# Fitting an antibody to the restriction enzyme NspV

A leucine on a loop of NspV, a type II restriction enzyme from Nostoc, nestles among valine, tryptophan and tyrosine side chains of an antibody Fv. Neighbouring helices and loops complete the site. All structures and outcomes here are computed predictions, untested by experiment.

Target sequence: TILTIEALRTEAAIFSAAESIHPEPLLYGVTDGKAVGTYIEQKFRLYLKEHYEFVQGNSASGIDFPGLLVDVKVTSIRQPQSSCPFKSARQKIFGLGYSLLIFVYDKIDNSTNRTATLNILHTIYVSAERTADFQMTRGIRNILANEGNKDDLIAFMSDRNLPVDEIEAGNVADEILRNPPMQGFLTISNALQWRLQYGRVIERAGQEDGILTVYRNNP

Starting binder: VH: QVQLVESGGGVVQPGRSLRLSCTASGFTFSDYAMHWVRQAPAKGLEWVAVIWYDGSNKYYADSVKGRFTFSRDNSQDTLYLQLNSLRPEDTAVYYCARHPLYSGSKFGAFDIWGQGTMVTVSS VL: AIRMTQSPSSFSASTGDRVTITCRASQDISSYVAWYQQKSGKAPKFLIYAASTLQSGVPSRFSGSGSGTDFTLTINSLQSEDFATYYCQQYYSTPYTFGQGTRVEIT

Binder residues are marked HC (heavy chain) or LC (light chain), and unmarked residues belong to the target. Numbering is sequential along each chain.

## The heavy-chain loops near His22 and Leu26

With tyrosine in place of HC Phe107 and proline in place of HC Gly108, does the antibody bind more or less avidly? Far less avidly, the prediction says. HC Phe107, in CDR-H3, originally rests against His22, while the glycine has no lasting contact. This candidate cannot be placed reliably on the target, so contacts offer no explanation, though proline may distort the loop.

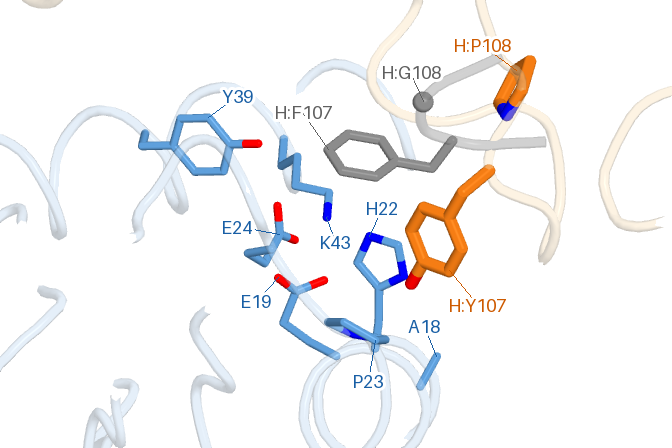
Tyrosine in place of HC Phe107 and proline in place of HC Gly108 near His22, with old side chains gray, new ones orange and target residues blue. Each close-up shows one of several predicted models, with close polar atoms joined by dashes; the text follows the consensus of the predictions, so the two can differ.

Does tryptophan in place of HC Tyr102, with tyrosine in place of HC Phe107, tighten binding? No, predicted binding is essentially unchanged. The tryptophan keeps Glu50 and trades Leu46 for Phe15, Ala18, Lys43 and Tyr47, while the new tyrosine adds Glu24 and Lys43. Touching more residues need not help.

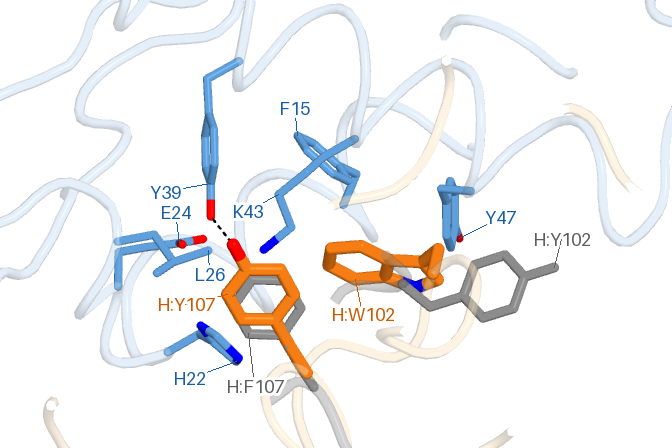
Tryptophan at HC 102 and tyrosine at HC 107, with Phe15, His22 and Tyr47.

Is glutamate in place of HC Phe107 favourable or unfavourable? Neither; it is modelled as neutral. Glutamate hydrogen-bonds to His22 and forms a salt bridge with Lys43, but lies near the like charge of Glu24. That repulsion, and lost LC hydrogen bonds to Arg114 and Thr115, may cancel the gains.

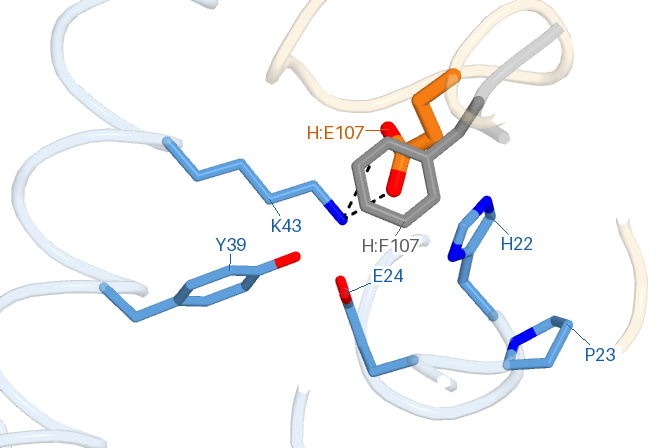
Glutamate in place of HC Phe107, with His22, Glu24 and Lys43.

Is a candidate with phenylalanine in place of HC Trp52 and tyrosine in place of HC Phe107 a stronger binder? No, it is predicted to be much weaker, with no dependable bound position. HC Trp52, in CDR-H2, normally spans Leu26, Leu27, Val30, Ala35 and Tyr39. A smaller ring may leave this hydrophobic patch poorly covered, although that replacement is not tested alone.

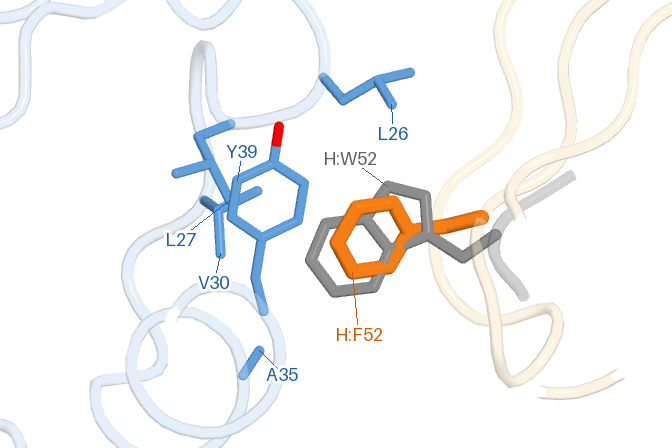
Phenylalanine in place of HC Trp52, with Leu26, Leu27 and Tyr39.

How does binding compare with tyrosine in place of HC Ala33, valine in place of HC Leu101 and tyrosine in place of HC Phe107? It is expected to roughly match the running best, still the starting design. HC Tyr33 leans more fully on Leu26, and the valine meets Gln42 and Leu46. Perhaps offsetting this, HC 107 leaves His22 and LC Tyr92 leaves Thr115.

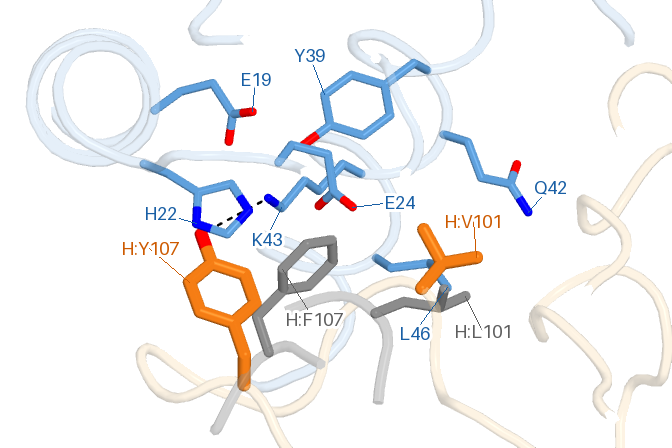
Valine at HC 101 and tyrosine at HC 107, with His22, Gln42 and Leu46.

Does tryptophan in place of HC Phe107 weaken or strengthen the association? It strengthens it slightly in the prediction, and is carried forward. The broader ring keeps His22 and reaches Pro23, while LC Tyr32 also meets His22. Fuller coverage of this target loop probably helps.

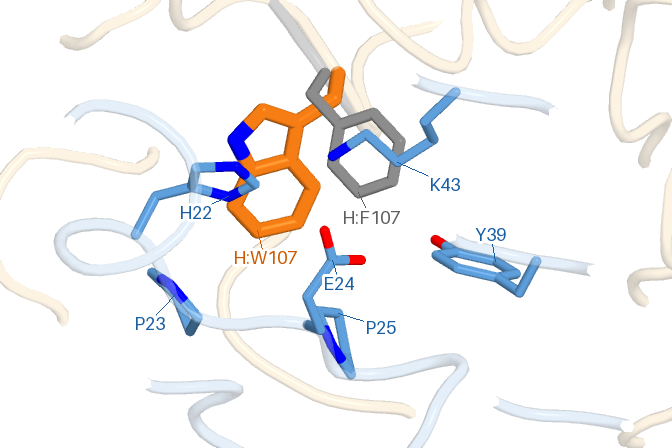
Tryptophan in place of HC Phe107, with His22 and Pro23.

## The edge of CDR-H2 and the base of CDR-H3

With isoleucine in place of HC Asn57 and tyrosine in place of HC Trp107, is binding more or less avid? Probably less, by the computation. Isoleucine reaches Val30, where asparagine has no stable partner, but the tyrosine exchanges Pro23 for Lys43, and nearby CDR-H3 contacts shift around Leu46 and Tyr47.

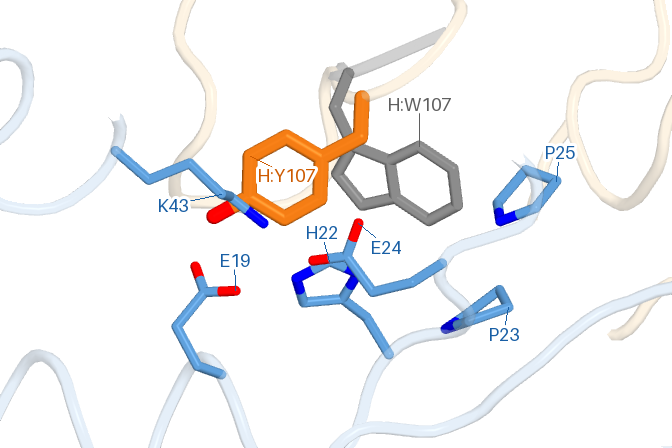
Tyrosine in place of HC Trp107, with His22, Pro23 and Lys43.

Does a candidate with threonine in place of HC Asn57 and tyrosine in place of HC Trp107 bind more tightly than the running best? No, predicted binding is weaker. Threonine only grazes Val30, and the tyrosine loses hold of His22 and Pro23. In this setting, little seems to compensate for the missing tryptophan.

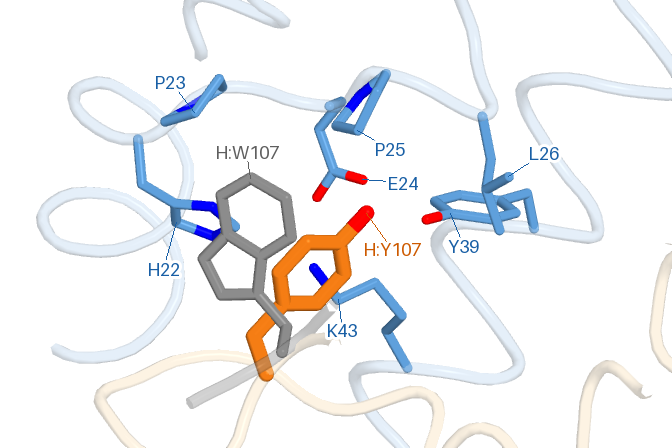
Tyrosine in place of HC Trp107, with His22, Pro23 and Tyr39.

## CDR-H3 and the target's helices

Is it favourable to put phenylalanine in place of HC Ala33, leucine in place of HC Ser103, proline in place of HC Ser105 and arginine in place of LC Ser30? Yes, predicted binding improves, and all four join the running best. The original small side chains make little or no contact. Now phenylalanine lies against Leu26 and Tyr39, leucine against Phe15, Ala18 and Tyr47, and proline against His22, while arginine hydrogen-bonds to the Ile21 backbone. Burying hydrophobic surface plausibly outweighs lost hydrogen bonds to Gln42 and Tyr39, but no single replacement can claim the credit.

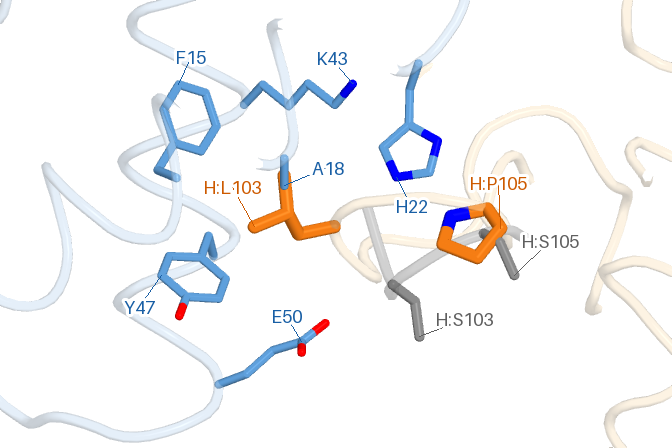
Leucine at HC 103 and proline at HC 105, with Phe15, His22 and Tyr47.

How does the antibody fare with isoleucine in place of HC Asn57, arginine in place of HC Tyr102, methionine in place of HC Leu103 and aspartate in place of HC Lys106? Modelled binding stays about level. Isoleucine meets Val30, arginine pairs with Glu50, methionine takes over leucine's contacts, and HC 106 stays unengaged. Losses at Leu26 and Thr115 may balance the gains.

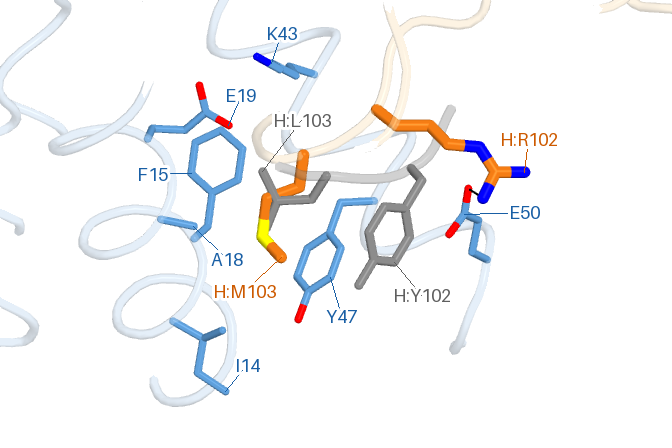
Methionine at HC 103 and arginine at HC 102, with Phe15, Tyr47 and Glu50.

Do methionine in place of HC Leu103 and tyrosine in place of HC Trp107 weaken or strengthen the association? Neither, as computed. Methionine adds Glu19 to the same patch. The tryptophan, by now lying against Tyr39 and Lys43, gives way to a tyrosine that hydrogen-bonds to His22 and the Pro23 backbone, apparently an even exchange.

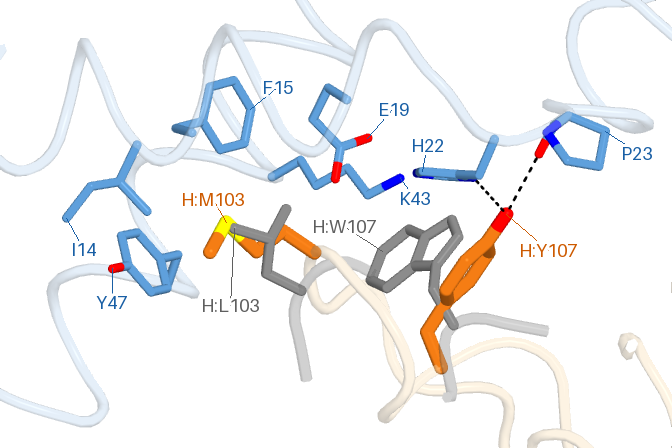
Methionine at HC 103 and tyrosine at HC 107, with Glu19, His22 and Pro23.

With arginine in place of HC Tyr102, tyrosine in place of HC Trp107 and phenylalanine in place of LC Tyr96, is binding more or less avid? Slightly more in the prediction, so all three are kept. Arginine turns a glancing contact with Glu50 into a salt bridge, and phenylalanine, lacking the hydroxyl, touches Leu26 as well as Pro25. HC Tyr107 has no persistent contact. The salt bridge also appears in an earlier neutral candidate, so it may not suffice alone.

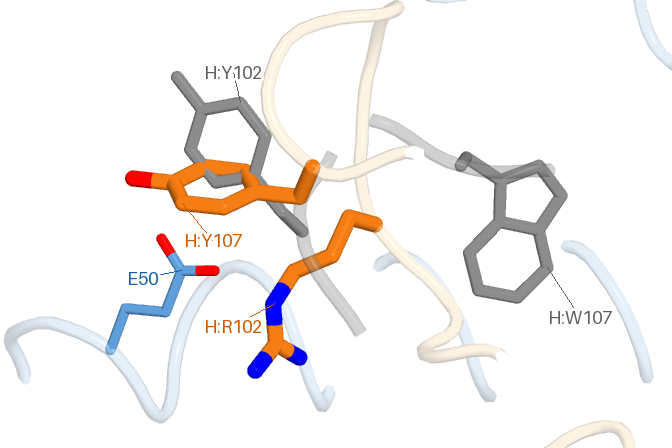
Tyrosine at HC 107 and arginine at HC 102, with Glu50 and the old binder overlaid on the new pose.

## Around Pro25, Val30 and Phe15

Does valine in place of LC Thr94 make a stronger binder? No, it is expected to bind about as well. This CDR-L3 position gives up a backbone hydrogen bond to Arg114 for a nonpolar contact with Pro25, seemingly of similar worth.

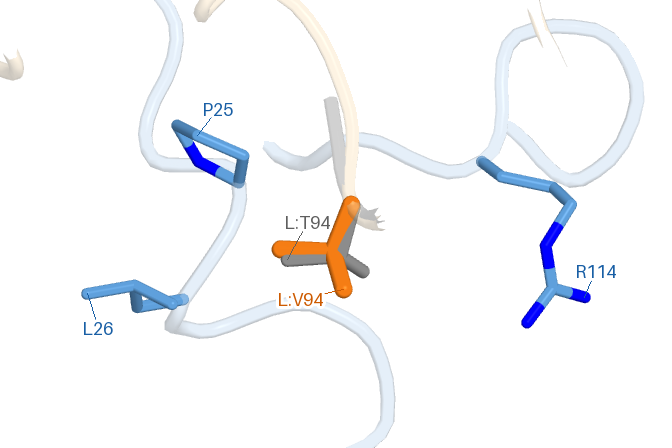
Valine in place of LC Thr94, with Pro25 and Arg114.

How does isoleucine in place of HC Asn57 compare with the running best? Predicted binding is much the same. Asparagine skims Val30 and Ala35, whereas isoleucine settles against Val30. Tested alone, this closer contact brings no evident benefit.

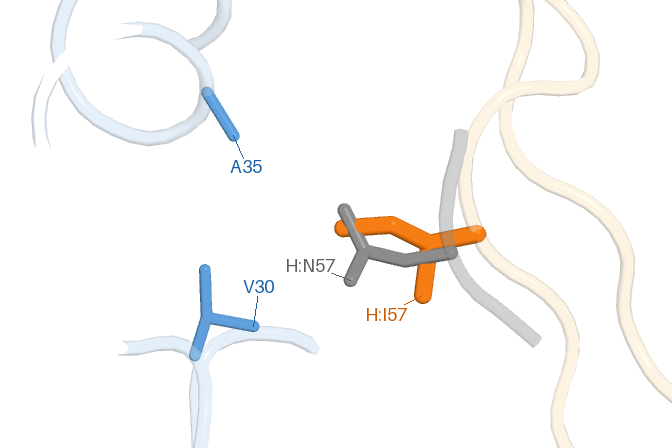
Isoleucine in place of HC Asn57, with Val30 and Ala35.

Do isoleucine in place of HC Asn57, methionine in place of HC Leu103 and tryptophan in place of HC Pro105 weaken or strengthen the association? Neither, the prediction suggests. Isoleucine finds Val30, methionine keeps leucine's partners, and tryptophan covers His22 more fully than proline. A hydrogen bond appears at Glu19, but others to Gln42 and His22 disappear.

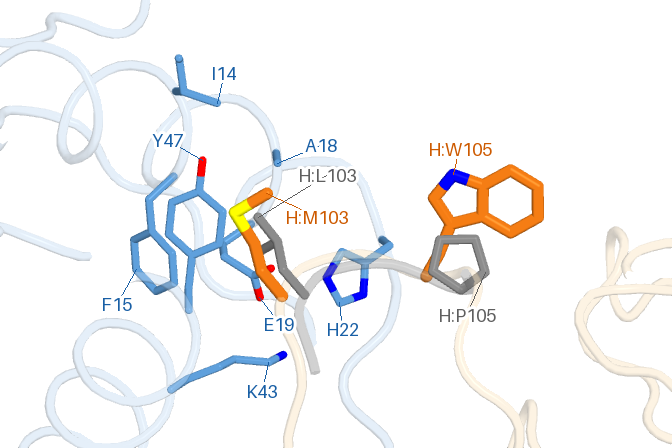
Methionine at HC 103 and tryptophan at HC 105, with Phe15, Glu19 and His22.

Is leucine in place of HC Pro105 favourable, again with isoleucine in place of HC Asn57 and methionine in place of HC Leu103? The computed effect is neutral. Leucine rests on His22 and isoleucine on Val30, while HC 103 loses Glu19 and LC Phe96 loses Leu26. Extra bulk beside His22 seems to offer little.

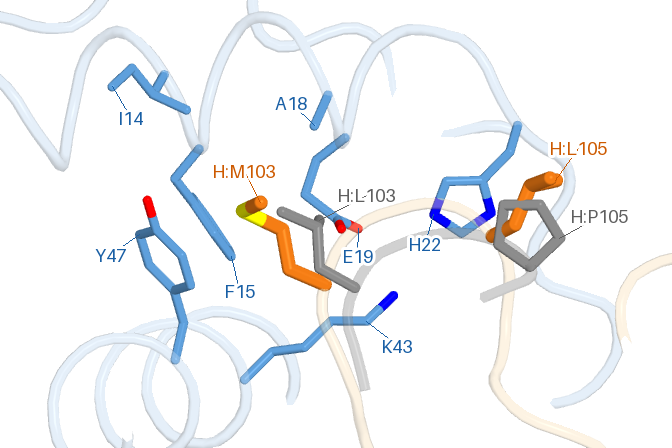
Methionine at HC 103 and leucine at HC 105, with Phe15, His22 and Tyr47.

With tyrosine in place of LC Ala50 and valine in place of LC Thr94, does the antibody bind more or less avidly? Slightly more, as modelled, and both are carried forward. Valine again trades Arg114 for Pro25, the CDR-L2 tyrosine brushes His22 where alanine has no partner, and HC Arg102 now also leans on Glu50. Since valine alone is neutral, the tyrosine or the pairing presumably matters, though so light a touch hardly explains it.

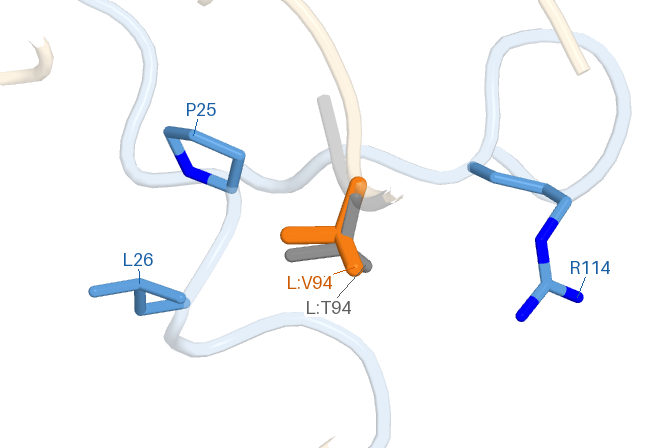
Valine in place of LC Thr94, with Pro25, Leu26 and Arg114.

Does isoleucine in place of HC Asn57, with methionine in place of HC Leu103, tighten binding? No, the prediction is essentially unchanged, and the running best stands. Isoleucine again meets Val30, and methionine covers the same patch as leucine. A hydrogen bond forms at Glu19, while LC hydrogen bonds to Asn113 and His22 are lost.

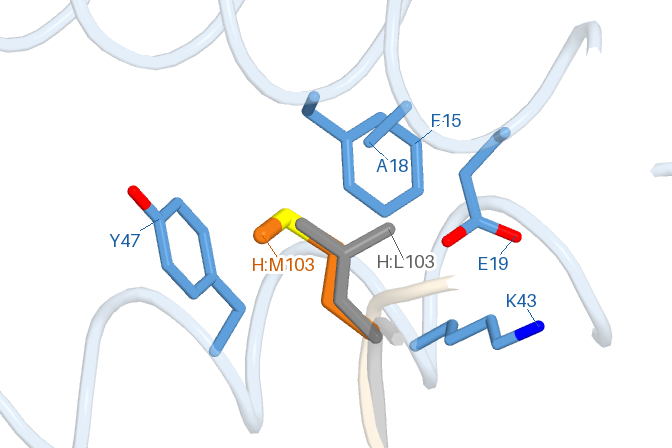
Methionine in place of HC Leu103, with Phe15, Ala18 and Tyr47.

## The whole interface

The best design carries HC Phe33, HC Arg102, HC Leu103, HC Pro105 and HC Tyr107, with LC Arg30, LC Tyr50, LC Val94 and LC Phe96. Its interface is confidently modelled, and it is predicted to bind far better than the start.

Final binder: VH: QVQLVESGGGVVQPGRSLRLSCTASGFTFSDYFMHWVRQAPAKGLEWVAVIWYDGSNKYYADSVKGRFTFSRDNSQDTLYLQLNSLRPEDTAVYYCARHPLRLGPKYGAFDIWGQGTMVTVSS VL: AIRMTQSPSSFSASTGDRVTITCRASQDIRSYVAWYQQKSGKAPKFLIYYASTLQSGVPSRFSGSGSGTDFTLTINSLQSEDFATYYCQQYYSVPFTFGQGTRVEIT

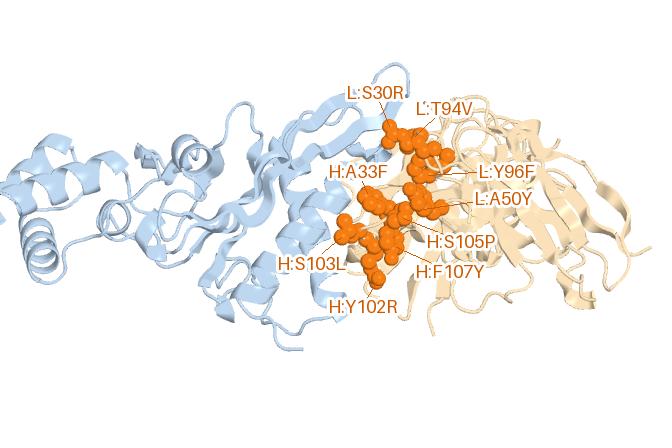
The final complex, with the target pale blue, the binder pale orange and the replaced side chains as orange spheres.

The predictions favour aromatic cover over Leu26 and Tyr39, supplied by HC Phe33, HC Trp52, HC Tyr53 and HC Tyr59, the last three also hydrogen-bonding to the target backbone. Along the helices, they favour an aliphatic side chain at HC 101 and leucine or methionine at HC 103, against Phe15, Ala18 and Tyr47. Arginine at HC 102 complements Glu50, although its own contribution is unresolved. Nonpolar side chains at LC 94 and LC 96 suit Pro25, while LC Tyr32 and LC Tyr92 cover Pro23, and LC hydrogen bonds hold the stretch from Asn113 to Thr115.

The predictions caution most against shrinking HC Trp52 or putting proline at HC 108, though each is tested only alongside another replacement. HC 107 accepts several side chains, with effects that seem to depend on its surroundings. Added hydrophobic bulk at HC 57, or beyond proline at HC 105, brings new contacts but no predicted gain.